Interviewer: The target is a bacterial DUF968 domain-containing protein: MKKKDKERFDKLKQLGCVACSKFGRYTDPVIHHIRRNTGLSLRPSHDDTIPLCPQHHNMGNQSIHLNKTRFEHMFGTEIELLKETNLKLIQLETEQQLWTEKK

The starting binder is a nanobody: EVQLAESGGGLVEPGGSLRLSCAASGRTSRILGLGWGRQAPGKQRELVATILNEGVTEYVDSVKGRFTISRDNAKNTVYLQMNSLKPEDTAVYYCNAGIRVTPVRSEDSWGQGTQVTVSS

Backbone model:
């Protein structure tokens, strides 16, 4: 695994489940690779990842794997969540930069 | 700062019903979701029901079909209707609010709790 991918995944774990965050809660996530509608990609990109807890990923009745339509109605599409995740990563990096400079 | 005030706990026989209320005050615009947790003696506190501002709900399996969470946005109040109560539901019930602190950070706020005892 490349260094940049490990750094991304560490930050995704810091953000927590993107679905639980809509409730204002942190839950430890797994890394979900989204699928783009471009069809033929057989190699998942580590840049196309969002954090979901097991209940929202594949174990709960409202998870993206078990009930994608209801999941997307509640939380947004995979592409929308990816955009939100990437914005949150930028915001997280900004917060960490400011905290480091205060030292 | 958000303050949460619970009421409605008590002693009830198995099969009975109770309705819990929680009034939220303070900086309620930061609330992303409201909910109820419970803590039985010797056990860890668990969330049992949550509701988003838009009214979407989630429940743990042990209470699904018996408990109903609802909210009154005009009163900033969340309710838990508890039906078909069992001795296993005996716990201190706490109101919970999920609160945005920064664009990427959230924190839970918990009330003081109300005792629910289900005893034959």
């Amino acid at each position: 695994m490349k260094k940049k991918d490990k750094e991304r995944f560490d930050k995704l774990k810091q953000l927590g489940c993107v679905a639980c965050s809509k409730f204002g809660r942190y839950t430890d996530p797994v890394i979900h690779h989204i699928r783009r509608n471009t069809g033929l990609s057989l190699r998942p990109s580590h840049d196309d990842t969002i954090p979901l807890c097991p209940q929202h990923h594949n174990m709960g009745n409202q998870s993206i794997h078990l009930n994608k339509t209801r999941f997307e109605h509640m939380f947004g599409t995979e592409i929308e969540l990816l955009k939100e995740t990437n914005l949150k990563l930028i915001q997280l990096e900004t917060e960490q930069q400011l905290w480091t400079e205060k030292k | 700062e958000v303050q949460l005030a619970e009421s409605g706990g008590g002693l009830v026989e198995p099969g009975g019903s109770l309705r819990l209320s929680c009034a939220a005050s303070g900086r309620t615009s930061r609330i992303l979701g409201l909910g109820w947790g419970r803590q039985a003696p010797g056990k860890q506190r668990e969330l049992v029901a949550t509701i988003l501002n838009e009214g979407v709900t989630e429940y743990v399996d042990s209470v699904k079909g018996r408990f109903t969470i609802s909210r009154d946005n005009a009163k900033n109040t969340v309710y838990l209707q508890m039906n078909s109560l069992k001795p296993e539901d005996t716990a201190v019930y706490y109101c919970n609010a999920g609160i945005r602190v920064t664009p990427v950070r959230s924190e839970d706020s918990w009330g003081q709790g109300t005792q629910v005892t289900v005893s034959s």

How does it sit?

Designer: Everything here, structures and binding effects alike, is computed rather than measured. Numbering is sequential along each chain, not by an antibody scheme. The nanobody gathers around target residues Lys22, Phe23, Gly24 and Arg25, using all three CDRs and framework Leu47. Its CDR3 also reaches a helical surface, where Val104 nestles among target Leu15, Lys88, Gln91 and Leu92.

Interviewer: What does Leu32→Ile do in the binder?

Designer: Leu32, in CDR1, rests against target Phe23 and Gly24. The mutant is predicted to bind worse and has no reliable docked position. Branching next to the backbone may fit poorly here.

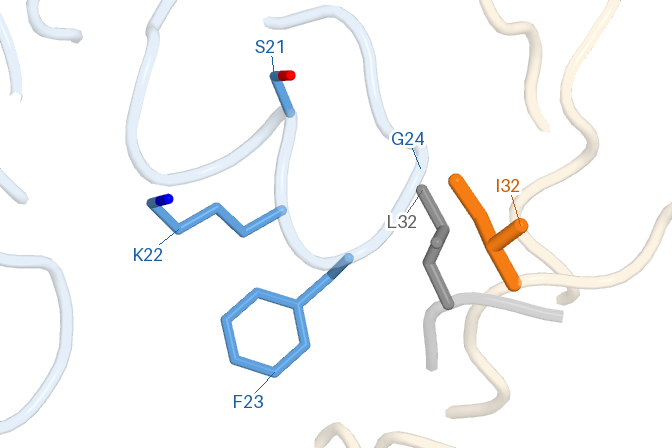
Leu32→Ile beside target Ser21 to Gly24, with the old side chain gray, the new one orange and target residues blue. Throughout, dashed lines are the polar contacts of just the one model drawn; some don't hold up in repeat predictions, and the text doesn't count them.

Interviewer: And Glu107→Arg?

Designer: Glu107, in CDR3, only grazes target Gly24. The charge reversal is predicted to be tolerated, with no gain, so the starting design remains the incumbent, our best so far. Arginine is just as peripheral. Elsewhere, binder Asp61 gains a hydrogen bond to target Asn61, and binder Arg105 a salt bridge to target Glu95, without evident benefit.

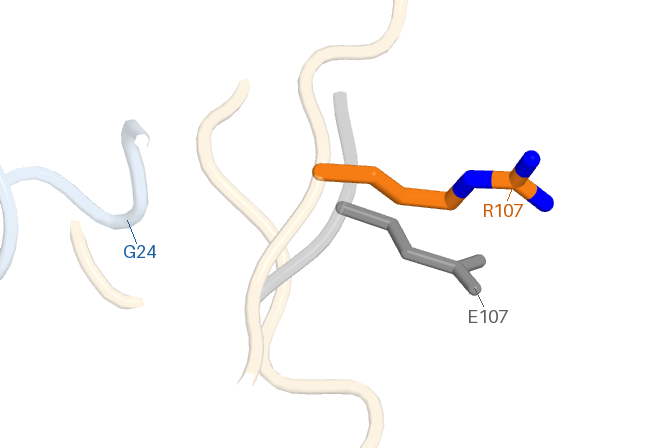
Glu107→Arg beside target Gly24.

Interviewer: What about Leu34→Trp?

Designer: Leu34, in CDR1, has no lasting contact with the target. The mutation is expected to hurt, and the binding arrangement becomes uncertain. Interface contacts don't explain this, though the bulky ring might disturb the nanobody's own packing.

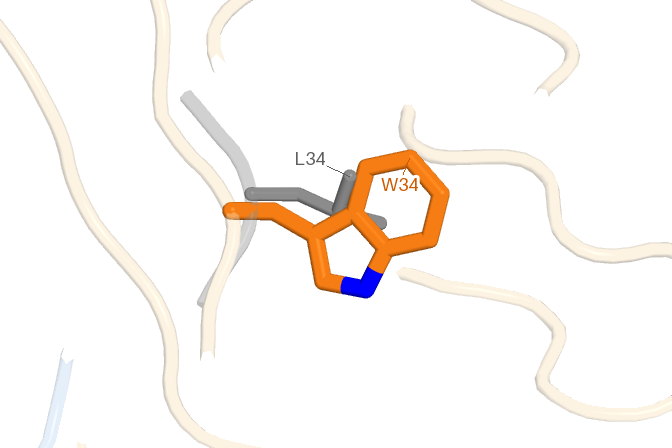
Leu34→Trp, with no target residue near enough to show.

Interviewer: How does Asp108→Asn fare?

Designer: Asp108, in CDR3, lies against target Arg25. This mutant ranks worse and cannot be placed with confidence. Perhaps asparagine gives up the attraction to arginine while being too short to make a compensating contact.

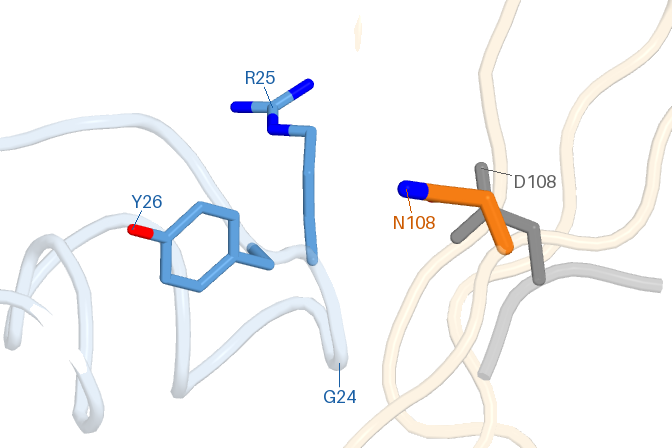
Asp108→Asn beside target Gly24, Arg25 and Tyr26.

Interviewer: What happens with Gly35→Pro?

Designer: Gly35, in CDR1, makes no persistent target contact. Proline is predicted to be damaging, leaving no well-defined complex. It restricts the backbone and removes an amide hydrogen, so the cause may lie within the nanobody's fold.

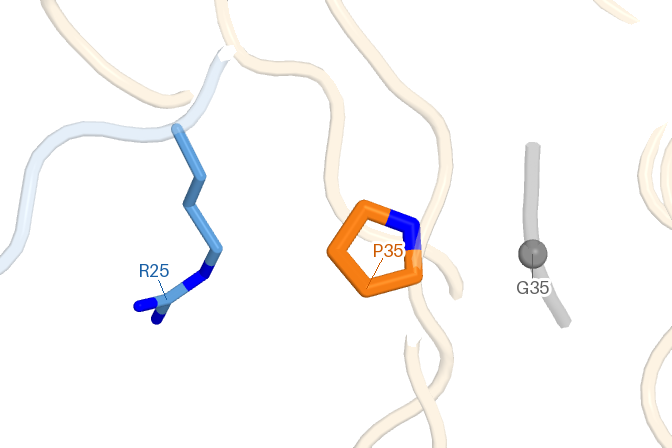
Gly35→Pro near target Arg25.

Interviewer: And Glu58→Val?

Designer: Glu58, in CDR2, leans on target Phe23 and hydrogen-bonds to target His56. Valine is predicted to destabilize the complex, and no dependable arrangement emerges. A short, nonpolar side chain cannot supply that hydrogen bond, which probably contributes.

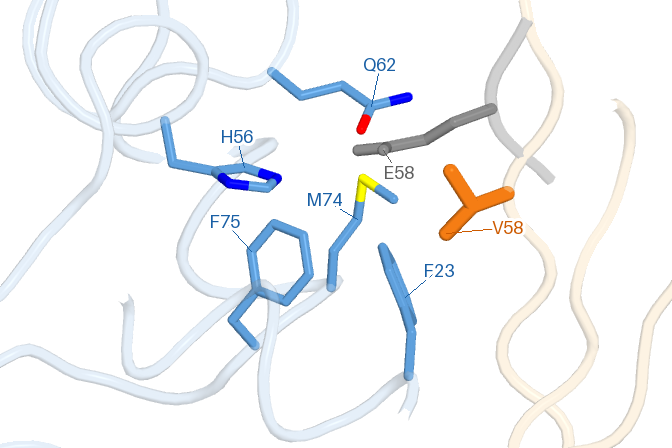
Glu58→Val among target Phe23, His56, Gln62, Met74 and Phe75.

Interviewer: What about Asp108→Gln?

Designer: This again replaces the aspartate lying against target Arg25. The mutant is predicted to bind better and becomes the incumbent. Gln108 keeps that contact and adds a hydrogen bond to the backbone of target Gly24, as does binder Ser106. Salt bridges also appear from binder Glu58 to target Arg25 and from binder Arg105 to target Glu95. Asparagine has the same amide on a shorter stem, so reach is the likely difference.

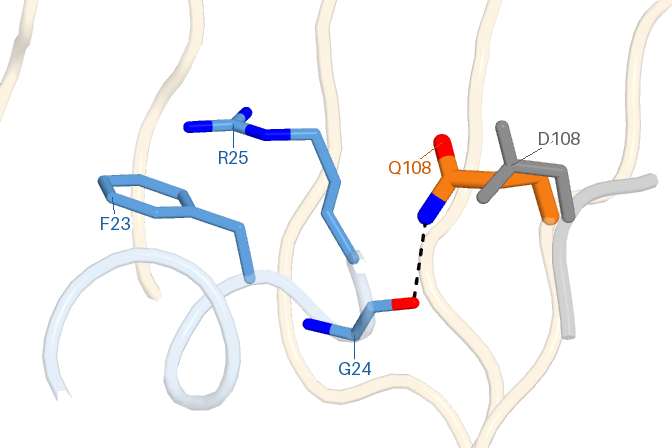
Asp108→Gln beside target Phe23, Gly24 and Arg25.

Interviewer: With Gln108 in place, what does Thr57→Ile do?

Designer: Thr57, in CDR2, just brushes target Gln62 and Met74. The mutation is expected to hurt, so it is dropped. Isoleucine retains only the faint Met74 contact, a change too small to explain the result well.

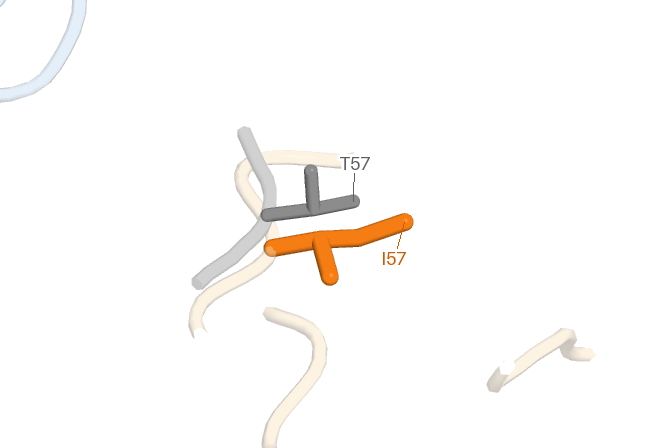
Thr57→Ile, with no target residue close enough to draw.

Interviewer: And Ser106→Ile?

Designer: Ser106, in CDR3, sits against target Gly24 and hydrogen-bonds to its backbone. Isoleucine is predicted to be severely damaging, with no trustworthy placement. The hydroxyl is gone, but the trouble may be shape, with a bulky branch next to the backbone crowding a close approach.

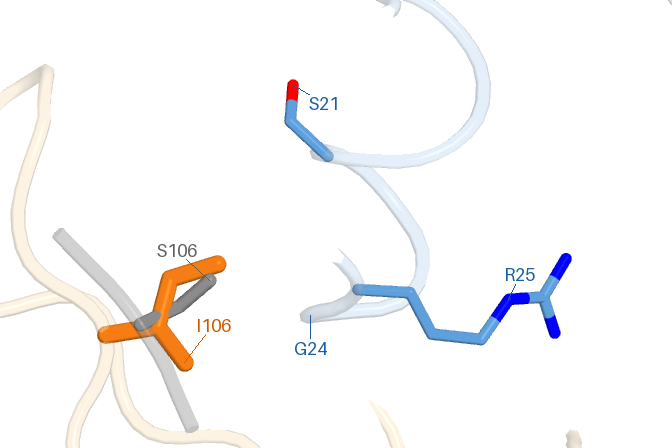
Ser106→Ile beside target Ser21, Gly24 and Arg25.

Interviewer: How does Leu52→Asn fare?

Designer: Leu52, in CDR2, touches target Lys22 and Phe23. The mutation is predicted to stabilize the complex greatly, and it joins Gln108 in the incumbent. Asn52 stays against Phe23 and hydrogen-bonds to the backbone of Lys22. Binder Gly33 now makes a backbone-to-backbone hydrogen bond with Phe23, and binder Val56 settles against target Phe23 and Phe75. The compact amide probably lets CDR1 and CDR2 seat more closely.

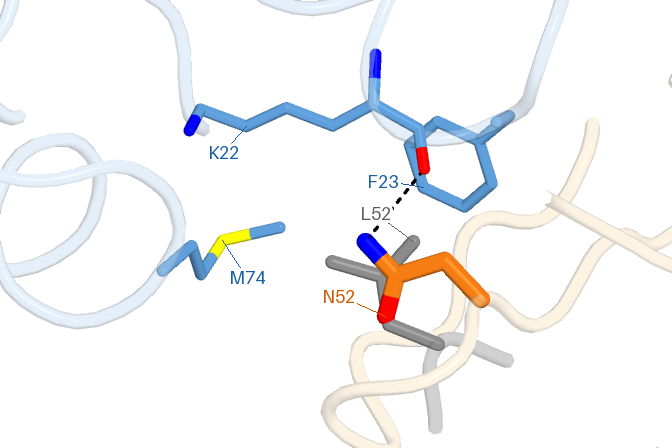
Leu52→Asn beside target Lys22, Phe23 and Met74.

Interviewer: What happens with Thr50→Ile?

Designer: Thr50, in CDR2, also contacts target Phe23. The mutant ranks about level with the incumbent and isn't kept. Isoleucine preserves that contact, while target Arg25 changes partners: it gains hydrogen bonds with binder Asn96 and Gln108, and packing with the latter, but loses its salt bridge to Glu58. These changes may cancel out.

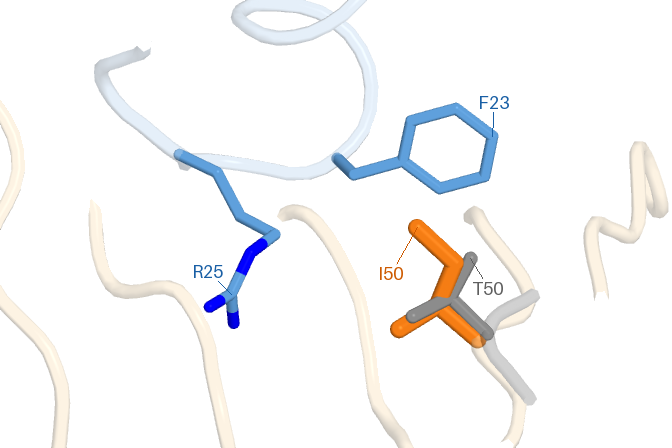
Thr50→Ile beside target Phe23 and Arg25.

Interviewer: And Gly98→Val?

Designer: Gly98, in CDR3, lightly touches target Phe23 and Gly24. This mutant is predicted to bind far worse, and its position on the target is unresolved. There is probably too little room for valine where the target loop passes.

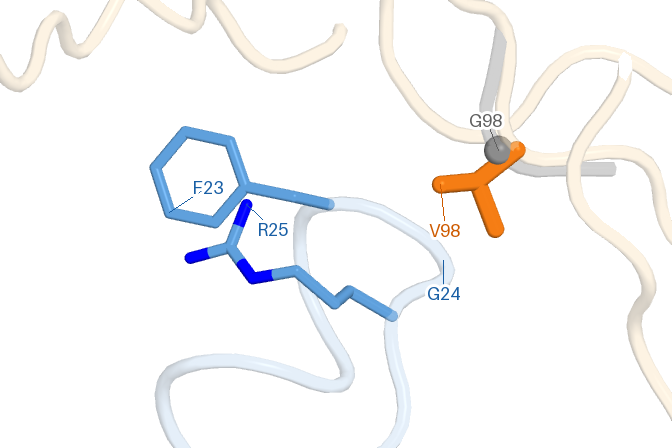
Gly98→Val overlaid on the earlier design's pose, beside target Phe23, Gly24 and Arg25.

Interviewer: What about Asn52→Asp?

Designer: Asn52 hydrogen-bonds to the backbone of target Lys22 and rests on Phe23. Aspartate ranks worse, so asparagine stays. The Phe23 contact survives, but the hydrogen bond disappears, as does binder Val56's contact with target Phe75. The likely explanation is that this backbone needs a hydrogen-bond donor, which asparagine offers and both aspartate and leucine lack.

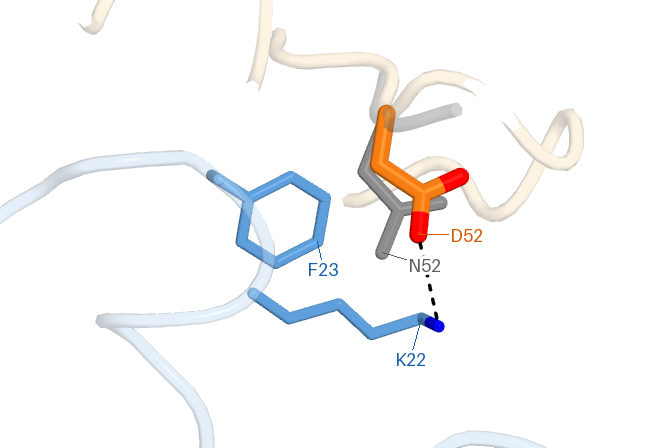
Asn52→Asp beside target Lys22 and Phe23.

Interviewer: What does Glu58→Ser do?

Designer: In the incumbent, Glu58 meets target Phe23, hydrogen-bonds to His56 and forms a salt bridge with Arg25. Serine is predicted to destabilize the complex severely, leaving no convincing binding mode. Since polar serine and nonpolar valine both fall short, glutamate's length and charge probably matter.

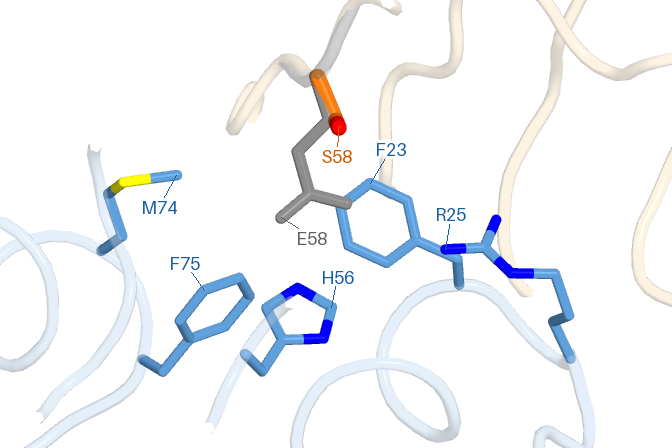
Glu58→Ser overlaid on the earlier design's pose, among target Phe23, Arg25, His56, Met74 and Phe75.

Interviewer: And Leu32→Met?

Designer: Leu32 now rests on target Gly24. Methionine is predicted to be tolerated but no better, so leucine stays. Met32 holds the same contact, and binder Lys64 gains a hydrogen bond to target Asn61. Like leucine, and unlike isoleucine, methionine is unbranched next to the backbone, which may be why it fits.

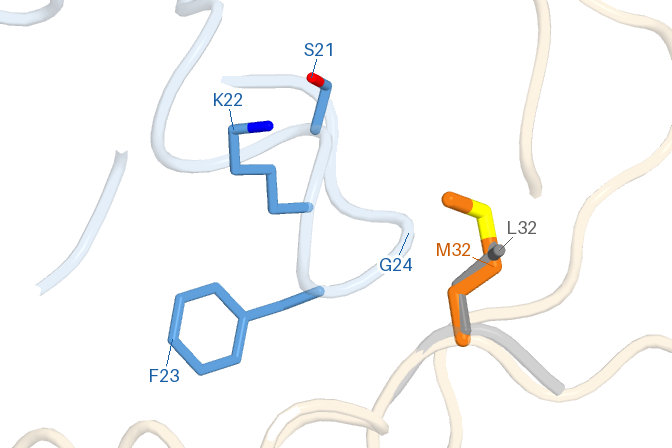
Leu32→Met beside target Ser21 to Gly24.

Interviewer: How does Ser106→Phe fare?

Designer: Ser106 still touches target Gly24 and bonds to its backbone. The mutant ranks about the same, and the incumbent stands. The ring loses the hydrogen bond but spreads over target Ser21, Gly24 and Arg25, while binder Leu32 regains contact with target Phe23. Added packing plausibly repays the loss, suggesting that isoleucine's problem here is shape more than size.

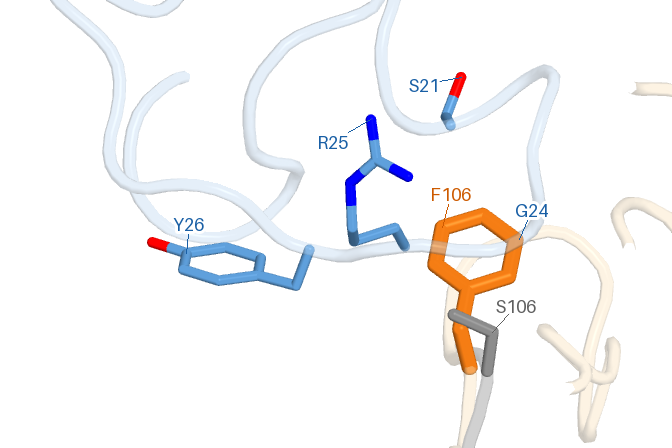
Ser106→Phe beside target Ser21, Gly24, Arg25 and Tyr26.

Interviewer: What about Thr102→Lys?

Designer: Thr102, in CDR3, lies against target Glu95 and hydrogen-bonds to it. The mutation is expected to be neutral and isn't carried forward. Despite its opposite charge, lysine only skims Glu95. The threonine contact may be dispensable because binder Arg105 already pairs with that glutamate.

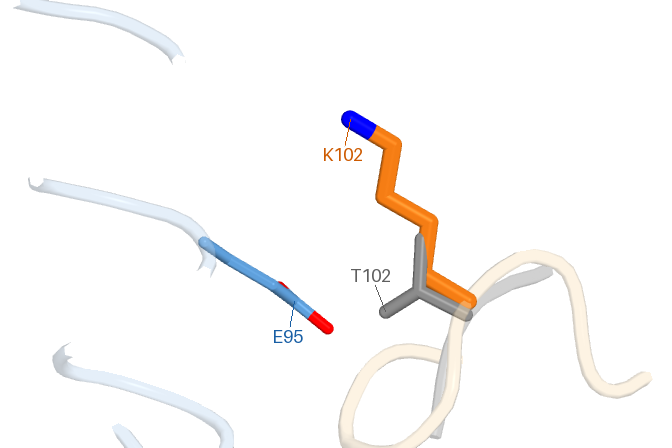
Thr102→Lys beside target Glu95.

Interviewer: Which design ranks best overall?

Designer: The one carrying Leu52→Asn and Asp108→Gln. It is predicted to bind far better than the start, with a confidently modelled interface. Its sequence is: EVQLAESGGGLVEPGGSLRLSCAASGRTSRILGLGWGRQAPGKQRELVATINNEGVTEYVDSVKGRFTISRDNAKNTVYLQMNSLKPEDTAVYYCNAGIRVTPVRSEQSWGQGTQVTVSS

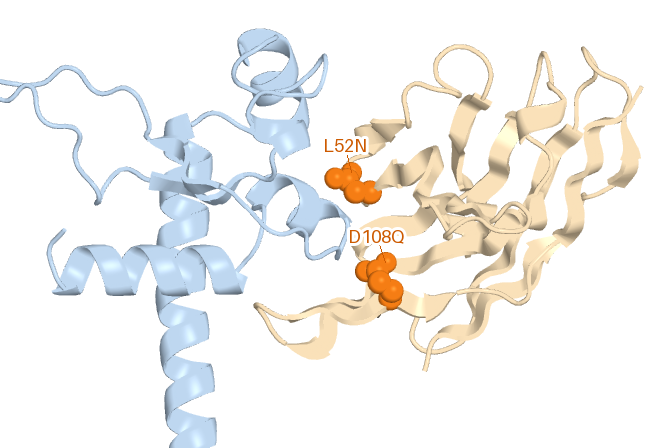
The whole final complex, with the target pale blue, the binder pale orange and the side chains from Leu52→Asn and Asp108→Gln as orange spheres.

Interviewer: So what does this target want from a binder?

Designer: The predictions favor hydrogen bonds to the target's backbone from Lys22 to Gly24, with close packing around Phe23. On the binder, that means a short amide at 52, a longer amide at 108, and glutamate at 58 to reach target Arg25 and His56. Binder Thr50 and Val56 flank Phe23, and isoleucine serves about as well at 50. Binder Val104 and Arg105 engage the helical surface, though no mutant tests their importance.

The predictions also favor keeping the binder's Leu34, Gly35, Thr57 and Gly98, however little they touch the target. Position 32 accepts leucine or methionine and 106 accepts serine or phenylalanine, but isoleucine is disfavored at both. So are aspartate at 52, asparagine at 108 and short, uncharged residues at 58, while positive charge at 102 or 107 brings no predicted gain.